Reshaping an antibody against a Leptospira DUF721 protein

The surface that the antibody covers on its target, a DUF721 domain-containing protein from Leptospira, is mostly helical. It presents phenylalanines and aliphatic side chains, interspersed with glutamines, a histidine, a lysine and a glutamate.

The target sequence, which may be a single domain of the protein, is: MKKIEIGELFKSLEKLGFDQNEIFSTQTIKIIQRDWKEIVGDFFGDQSYPAELKENRLIVMCKHSLISQEMEFQKMAILQKLTDKKLPTTISKIVLKTGIVPNSKRTSS

The starting antibody, an Fv with heavy-chain and light-chain variable domains, is: VH: QVQLVQSGGGVVQPRRSLRLSCAASGFTLSKYDMHWVRQAPGKGLEWVAVIMYLGNQKYYADSVKGRFTVSRDNSKNTLYLQMNSLRAEDTSVYYCARLGYGVDPSGNIFFLLQTWGQGTLVTVSS VL: QPVLTQPPSASGSPGQRVTISCSGSSSNFGSSYVNWYQQLPGTAPKLLIYSNSNRASGVPDRFSGSKSGTSASLAISGLQSEDEAVYYCAARDSSKYPSDVFGGGTKLTVL

Backbone model:
Amino acid sequence: MKKIEIGELFKSLEKLGFDQNEIFSTQTIKIIQRDWKEIVGDFFGDQSYPAELKENRLIVMCKHSLISQEMEFQKMAILQKLTDKKLPTTISKIVLKTGIVPNSKRTSS
Amino acid sequence: QVQLVQSGGGVVQPRRSLRLSCAASGFTLSKYDMHWVRQAPGKGLEWVAVIMYLGNQKYYADSVKGRFTVSRDNSKNTLYLQMNSLRAEDTSVYYCARLGYGVDPSGNIFFLLQTWGQGTLVTVSS
Amino acid sequence: QPVLTQPPSASGSPGQRVTISCSGSSSNFGSSYVNWYQQLPGTAPKLLIYSNSNRASGVPDRFSGSKSGTSASLAISGLQSEDEAVYYCAARDSSKYPSDVFGGGTKLTVL
Repeated sequence: MKKIEIGELFKSLEKLGFDQNEIFSTQTIKIIQRDWKEIVGDFFGDQSYPAELKENRLIVMCKHSLISQEMEFQKMAILQKLTDKKLPTTISKIVLKTGIVPNSKRTSS
Repeated sequence: QVQLVQSGGGVVQPRRSLRLSCAASGFTLSKYDMHWVRQAPGKGLEWVAVIMYLGNQKYYADSVKGRFTVSRDNSKNTLYLQMNSLRAEDTSVYYCARLGYGVDPSGNIFFLLQTWGQGTLVTVSS
Repeated sequence: QPVLTQPPSASGSPGQRVTISCSGSSSNFGSSYVNWYQQLPGTAPKLLIYSNSNRASGVPDRFSGSKSGTSASLAISGLQSEDEAVYYCAARDSSKYPSDVFGGGTKLTVL
């Protein structure tokens, strides 16, 4: 049984016009969104959403400024959990913003 | 049913050390932020330290930073406060407490100290 | 100076109504909620009121709380001898630490 190396698959996709970094970033944000409550716990998971990944920065939207304020104290722990997941894209920074949080519980991905 | 049972207090001389224990039952300690709050004799409540439920994120009041260390042993469901370089002004009843979170009926986020231990007296005297 | 200010004492006769005030700065207290804790003699504090006006489980409805701007109030109607305790207001101050800030406490005497 032969293993297909990720590098060989990626070279094939680049020939078709796909960017390796864009593919990794798309995979990374989907994993984080799927596992968000595991990463931050049920309460903060219900009050926030990892909305996008810009370069190596994870943008997290919080329902209230109090939530973003409290999550600031836990950034290092969250970064460590993200590192431990060995994601396709390395997350170097978390950016917490207050704003509209998608209703992710009813949206499948 | 949710309960915090404390131990480890006593009388000690200045510059010595003590470790306080706070055993949790009825809940998993590692799923909650756990706080230490103290009360000097005849005085009010003063926040001391927290260990947050994610990882080992810890914060301390300025009056104890560098001298006190909060920790937990998840296998024993027990919270600890290691108090080093004790001073007379550290004389207090020490409480452990569990942080609660929620959304009230109006949709507001709140935090509160939900469950308290019974308190442990620490006396620092020559 | 403390962030939350309470009178050091209050008193009332059985059956009367007493109120305990709690005030803070507009920058710290005005954007937060207040909790109230009751500390009976020789015991640990117990949550009484959370998020300004909500009674904790098992708290009689003769206890009520309110907050307006930088001022909060705990009211006890139908005062009983077992209400003799120290009452603390508290607010979450997340500007420096993920911690509560307590008022100085009000010792309630039942005459």

Residues are numbered sequentially along each chain, not by an antibody convention. All structures and binding changes described here are computed, and none is measured in the laboratory.

In the starting model, heavy-chain CDR-H2 lies against target Phe73, Gln74, Ala77 and their neighbors. CDR-H3 covers target Phe43, Phe44, Leu66 and Ile67, while light-chain CDR-L3 meets target Glu70 and Phe73. Each trial mutates the current lead, initially this antibody, and is compared with it.

Trial 1 combines heavy-chain Ile109→Ser with light-chain Ser94→Tyr. Ile109, in CDR-H3, rests against target Gln47, His64, Leu66 and Ile67, while Ser94, in CDR-L3, touches target Gln69 and hydrogen-bonds to Glu70. The pair is predicted to impair binding and is discarded. Ser109 contacts only target Phe43. Tyr94 keeps its predecessor's interactions and reaches target Phe73, but heavy-chain Tyr59 loses its hydrogen bond to that residue's backbone. Uncovering the hydrophobic target Leu66 and Ile67 is a plausible cost, although either mutation could be responsible.

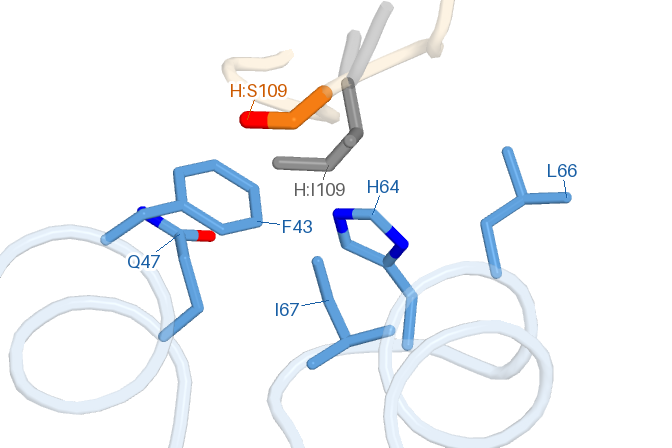
Heavy-chain Ile109→Ser is shown with the old side chain in gray, the new one in orange, and target Phe43, Gln47, His64, Leu66 and Ile67 in blue. Only one of the repeated predictions is pictured each time, with dashes for its possible hydrogen bonds; some don't hold up in repeat predictions, and the text doesn't count them.

Trial 2 makes light-chain Ser94→Phe alone, replacing the serine that touches target Gln69 and bonds to Glu70. Predicted affinity decreases, so the serine stays. Phe94 lies against target Leu66, Gln69 and Glu70, but has no hydroxyl to offer the carboxylate. The added nonpolar contact apparently fails to repay the lost hydrogen bond.

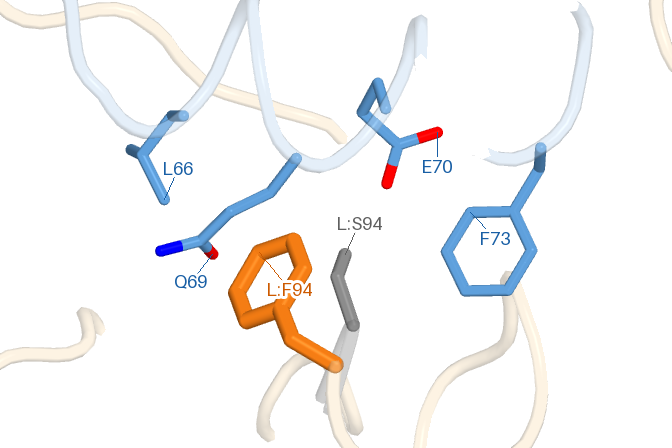
Light-chain Ser94→Phe is shown with target Leu66, Gln69, Glu70 and Phe73.

Trial 3 changes the same serine beside target Gln69 and Glu70 with light-chain Ser94→Ile. This variant is far less likely to bind, by the model, and is dropped. The complex cannot be placed reliably, so there are no new contacts to interpret. Isoleucine lacks a hydroxyl, as phenylalanine does, and its branching near the backbone may also suit this loop poorly.

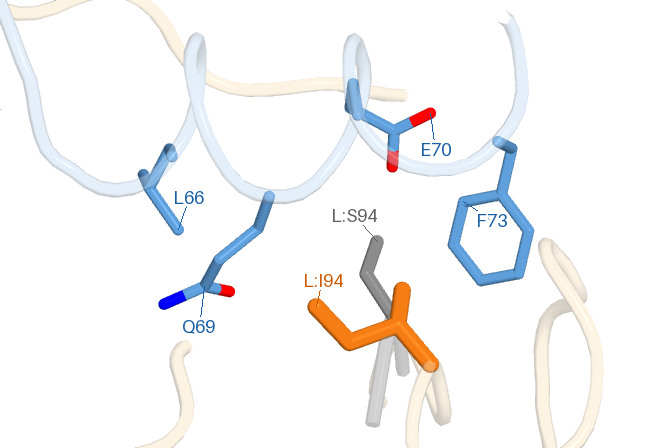
Light-chain Ser94→Ile is shown with target Leu66, Gln69, Glu70 and Phe73.

Trial 4 pairs heavy-chain Ile109→Val with light-chain Tyr97→Lys. The isoleucine contacts target Gln47, His64, Leu66 and Ile67, whereas the CDR-L3 tyrosine only grazes target Phe73. The combination is computed to be favorable and becomes the current lead. Val109 gives up target Gln47 but stays on His64, Leu66 and Ile67, and Lys97 remains peripheral. Valine seems large enough to cover this hydrophobic patch, but the contacts do not explain the gain or show which mutation supplies it.

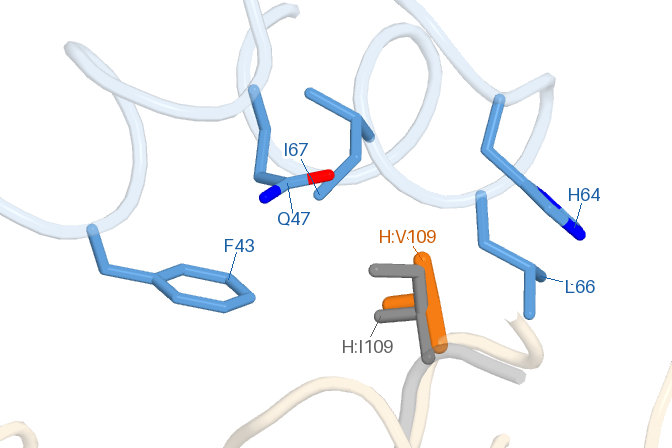
Heavy-chain Ile109→Val is shown with target Phe43, Gln47, His64, Leu66 and Ile67.

Trial 5 introduces heavy-chain Gly100→Ile at a CDR-H3 position that has no consistent contact with the target. The mutation is predicted to improve binding and is carried forward. Ile100 makes no lasting contact either, but neighboring heavy-chain Tyr101 gains contact with target Phe44 and Glu70, and heavy-chain Gln57 with target Ala77. The effect is probably indirect: replacing a flexible glycine with a branched residue may steady the loop and position Tyr101.

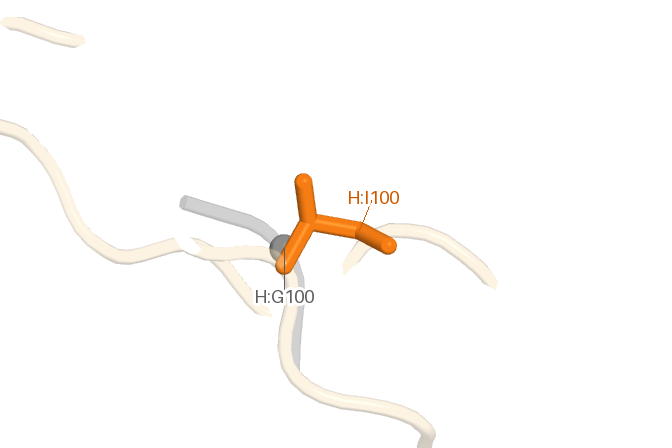
Heavy-chain Gly100→Ile is shown, with no target residue near enough to be drawn.

Trial 6 applies light-chain Ser94→Phe to the current lead, in which the serine only brushes target Gln69. Predicted affinity is essentially unchanged, and the mutation is not kept. Phe94 again meets target Leu66, Gln69 and Glu70. This time the serine has no hydrogen bond to lose, which may explain the difference from trial 2. The cost of a mutation can depend on the design that receives it.

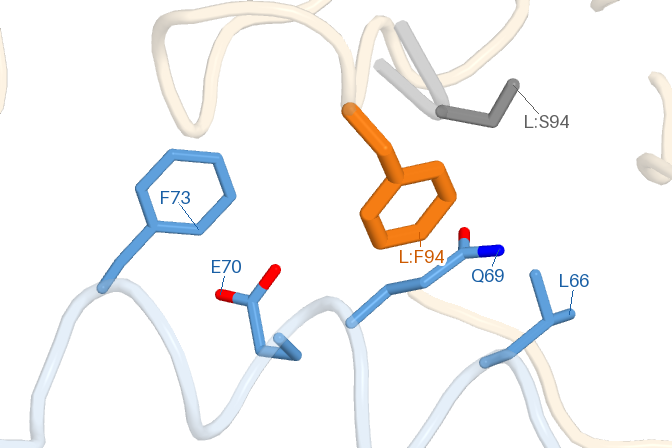
Light-chain Ser94→Phe is shown in the current lead with target Leu66, Gln69, Glu70 and Phe73.

In trial 7, light-chain Arg92→Tyr replaces the CDR-L3 residue that forms a salt bridge with target Glu70. The change is computed to be strongly unfavorable, and the arginine is retained. Tyr92 touches and hydrogen-bonds to the glutamate, and heavy-chain Tyr101 also bonds to it. Light-chain Ser94 gains a hydrogen bond to target Gln69 and contact with Phe73. These neutral interactions appear to be poor substitutes for a positive charge beside a carboxylate enclosed by the interface.

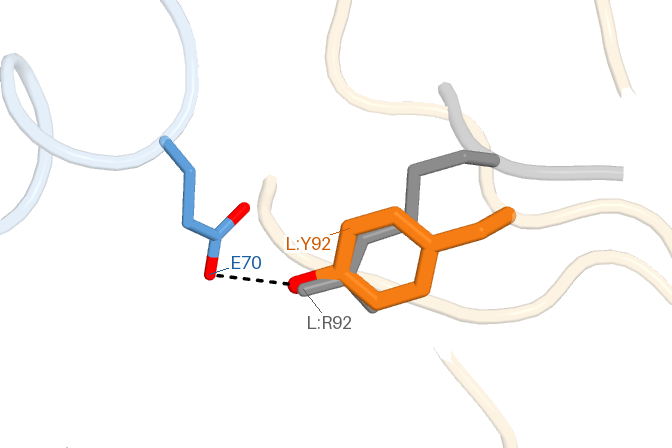
Light-chain Arg92→Tyr is shown with target Glu70.

Trial 8 tests heavy-chain Leu54→Ile in CDR-H2. The leucine nestles among target Gln74, Ala77, Ile78 and Lys81, and its backbone hydrogen-bonds to Gln74. The model finds binding about equally likely, so the current lead stands. Ile54 preserves these interactions and adds target Val40, while heavy-chain Gln57 slips off target Ala77. The site seems to accept either shape of aliphatic side chain.

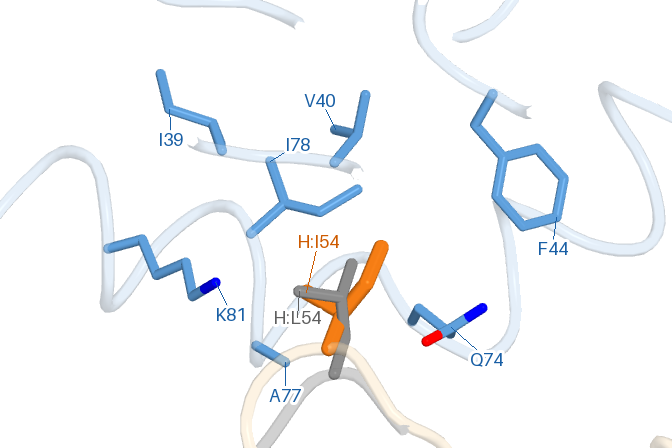
Heavy-chain Leu54→Ile is shown with target Val40, Gln74, Ala77, Ile78 and Lys81 among the surrounding residues.

Trial 9 makes light-chain Lys97→Val, where the lysine has only glancing contact with target Phe73. The mutation is computed to be neutral and is left out. Val97 is just as marginal to the interface. The lysine's charge therefore seems unimportant, although this does not settle whether removing the original tyrosine helped in trial 4.

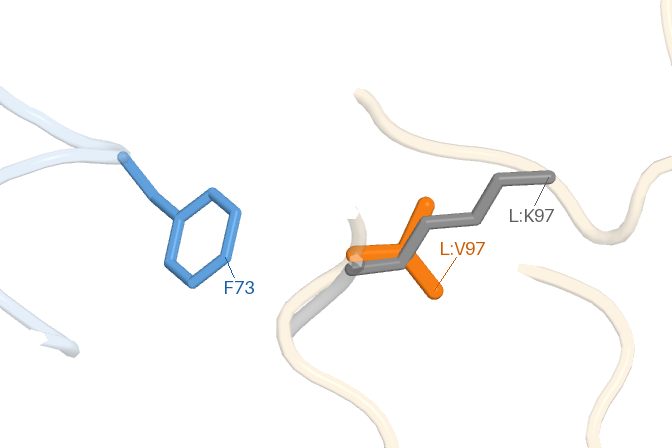
Light-chain Lys97→Val is shown with target Phe73.

Trial 10 combines heavy-chain Tyr59→Ile and Val103→Tyr. Tyr59, in CDR-H2, lies against target Phe73 and hydrogen-bonds to its backbone, while Val103, in CDR-H3, touches target Phe43. Predicted affinity decreases sharply, and both mutations are rejected. Ile59 still touches Phe73 but cannot form the bond, and Tyr103 trades Phe43 for contact and a hydrogen bond with target Gln47. Heavy-chain Gln57 and Tyr101 also lose contact with target Ala77 and Glu70, respectively. The missing backbone bond is a reasonable suspect, but the two mutations cannot be separated here.

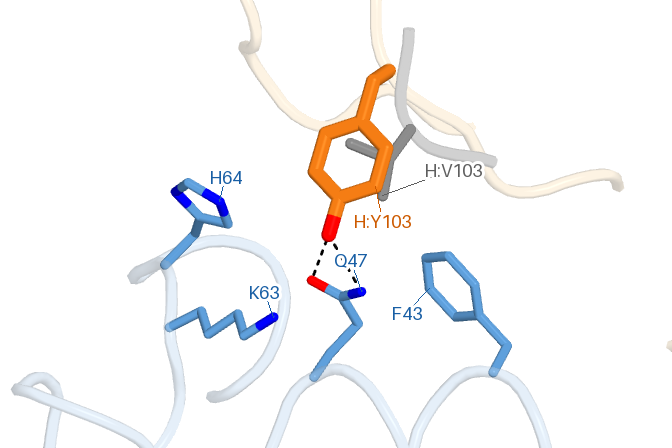
Heavy-chain Val103→Tyr is shown with target Phe43, Gln47, Lys63 and His64.

Trial 11 joins heavy-chain Gly107→Gln to light-chain Lys96→Tyr. The backbone of the CDR-H3 glycine hydrogen-bonds to target His64, and the CDR-L3 lysine skims target Phe73. Binding is predicted to stay much the same, so neither is adopted. Gln107 has no persistent target contact and Tyr96 remains at the fringe, while light-chain Ser94 gains contact and a hydrogen bond with target Gln69. The bond to His64 may be dispensable, or its loss may be offset.

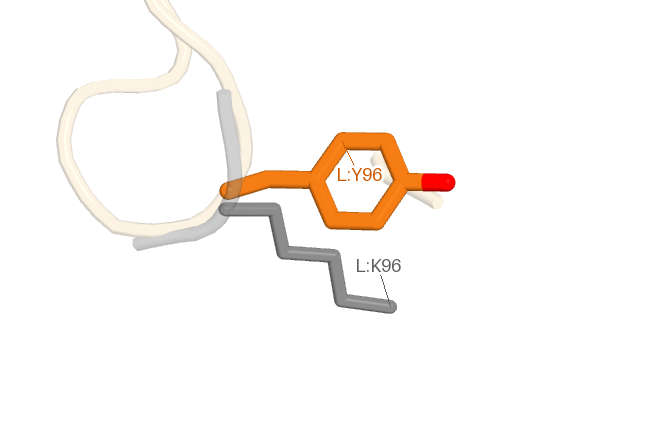
Light-chain Lys96→Tyr is shown, with no target residue within drawing range.

Trial 12 makes heavy-chain Gln57→Ile and Val109→Thr. The glutamine touches target Ala77, and the valine covers target His64, Leu66 and Ile67. Together the mutations are predicted to impair binding severely, and they are set aside. Ile57 keeps Ala77 and adds target Gln74, which heavy-chain Tyr53 also contacts, while Thr109 loses His64. Threonine resembles valine in shape but brings a hydroxyl to a hydrophobic patch. A penalty for polarity would agree with trial 1, although both trials include a second mutation that could be at fault.

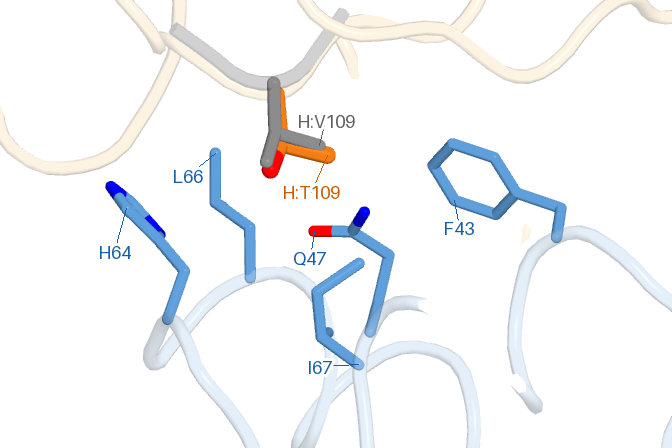
Heavy-chain Val109→Thr is shown with target Phe43, Gln47, His64, Leu66 and Ile67.

Trial 13 makes heavy-chain Tyr59→Asn alone, replacing the residue that meets target Phe73 through both its ring and its hydroxyl. By the model, the antibody is much less likely to bind, and the tyrosine stays. Asn59 can donate hydrogen bonds but is probably too short, as it holds no stable contact with the target. Taken with trial 10, this suggests that the position needs tyrosine's combination of reach, nonpolar surface and a hydrogen-bond donor.

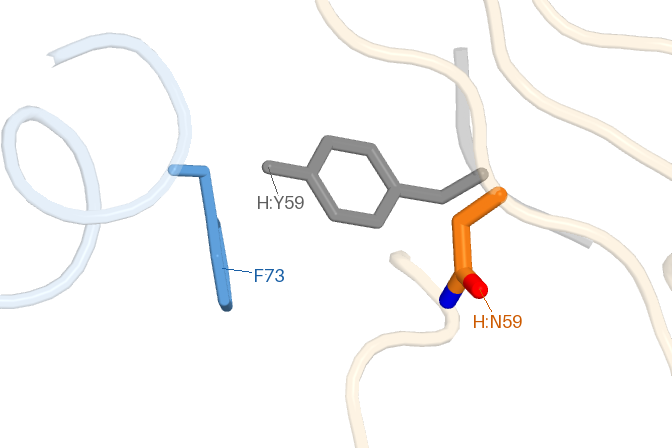
Heavy-chain Tyr59→Asn is shown with target Phe73.

Trial 14 introduces heavy-chain Asp33→Asn in CDR-H1, where the aspartate sits close to the like charge of target Glu70. Predicted affinity increases, and the variant becomes the current lead. Asn33 makes only slight contact with the glutamate. Heavy-chain Tyr101 gains a hydrogen bond to Glu70, while heavy-chain Leu54 loses its backbone bond to target Gln74. Relief of electrostatic repulsion is the likely explanation, since asparagine removes the charge while keeping nearly the same shape.

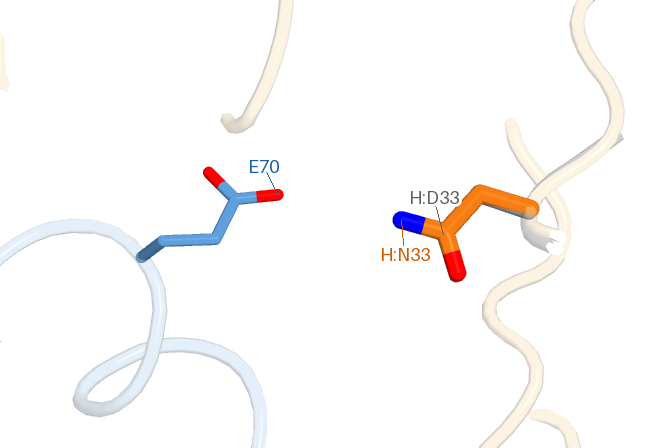
Heavy-chain Asp33→Asn is shown with target Glu70.

Trial 15 tests light-chain Ser31→Pro in CDR-L1, where the serine lightly touches target His64, Ser65 and Leu66. Predicted affinity hardly moves, and the serine is kept. Pro31 is similarly loose against His64 and Leu66, so this edge position probably contributes little with either residue.

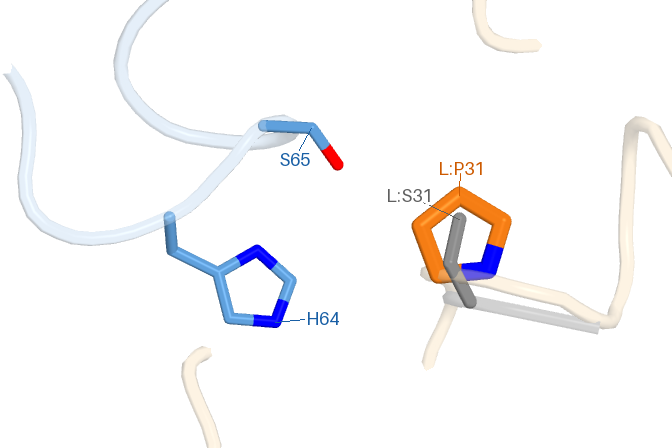
Light-chain Ser31→Pro is shown with target His64 and Ser65.

The best design overall is the lead from trial 14, carrying heavy-chain Asp33→Asn, Gly100→Ile and Ile109→Val, together with light-chain Tyr97→Lys. It is far more likely to bind than the starting antibody, by the model, and its interface is predicted with confidence.

Its sequence is: VH: QVQLVQSGGGVVQPRRSLRLSCAASGFTLSKYNMHWVRQAPGKGLEWVAVIMYLGNQKYYADSVKGRFTVSRDNSKNTLYLQMNSLRAEDTSVYYCARLIYGVDPSGNVFFLLQTWGQGTLVTVSS VL: QPVLTQPPSASGSPGQRVTISCSGSSSNFGSSYVNWYQQLPGTAPKLLIYSNSNRASGVPDRFSGSKSGTSASLAISGLQSEDEAVYYCAARDSSKKPSDVFGGGTKLTVL

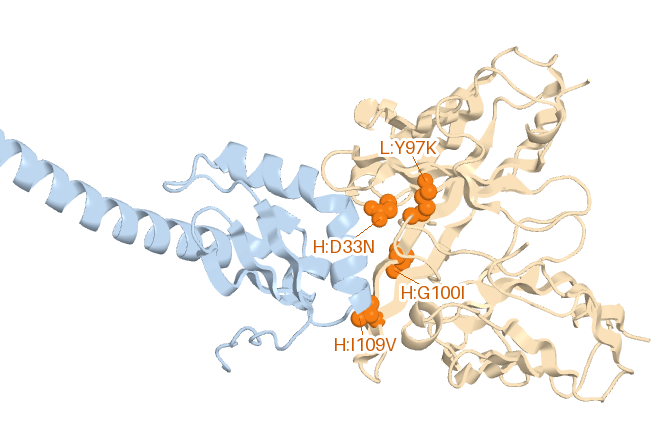
The whole final complex is shown with the target in pale blue, the antibody in pale orange, and the side chains that differ from the start as orange spheres.

The predictions favor a binder that satisfies the charge of target Glu70 and covers the hydrophobic surface around it. That means arginine at light-chain 92, neutral asparagine at heavy-chain 33, and tyrosine at heavy-chain 59 to engage both the side chain and backbone of target Phe73. Heavy-chain 54 takes leucine or isoleucine against target Ala77 and Ile78. Isoleucine is preferred to glycine at heavy-chain 100, perhaps to support Tyr101 on target Phe43, Phe44 and Glu70. On less direct evidence, heavy-chain 109 suits a compact nonpolar residue over target Leu66 and Ile67. Heavy-chain Met52, Tyr53 and Phe111 and light-chain Tyr33 and Pro98 also line the modelled interface, but remain untested.

The predictions disfavor a negative charge near target Glu70, loss of its salt bridge, replacement of heavy-chain Tyr59, isoleucine at light-chain 94 and, tentatively, polar residues at heavy-chain 109. Larger side chains at light-chain 94 bring no computed advantage over serine, and the peripheral light-chain positions 31, 96 and 97 appear fairly tolerant of change.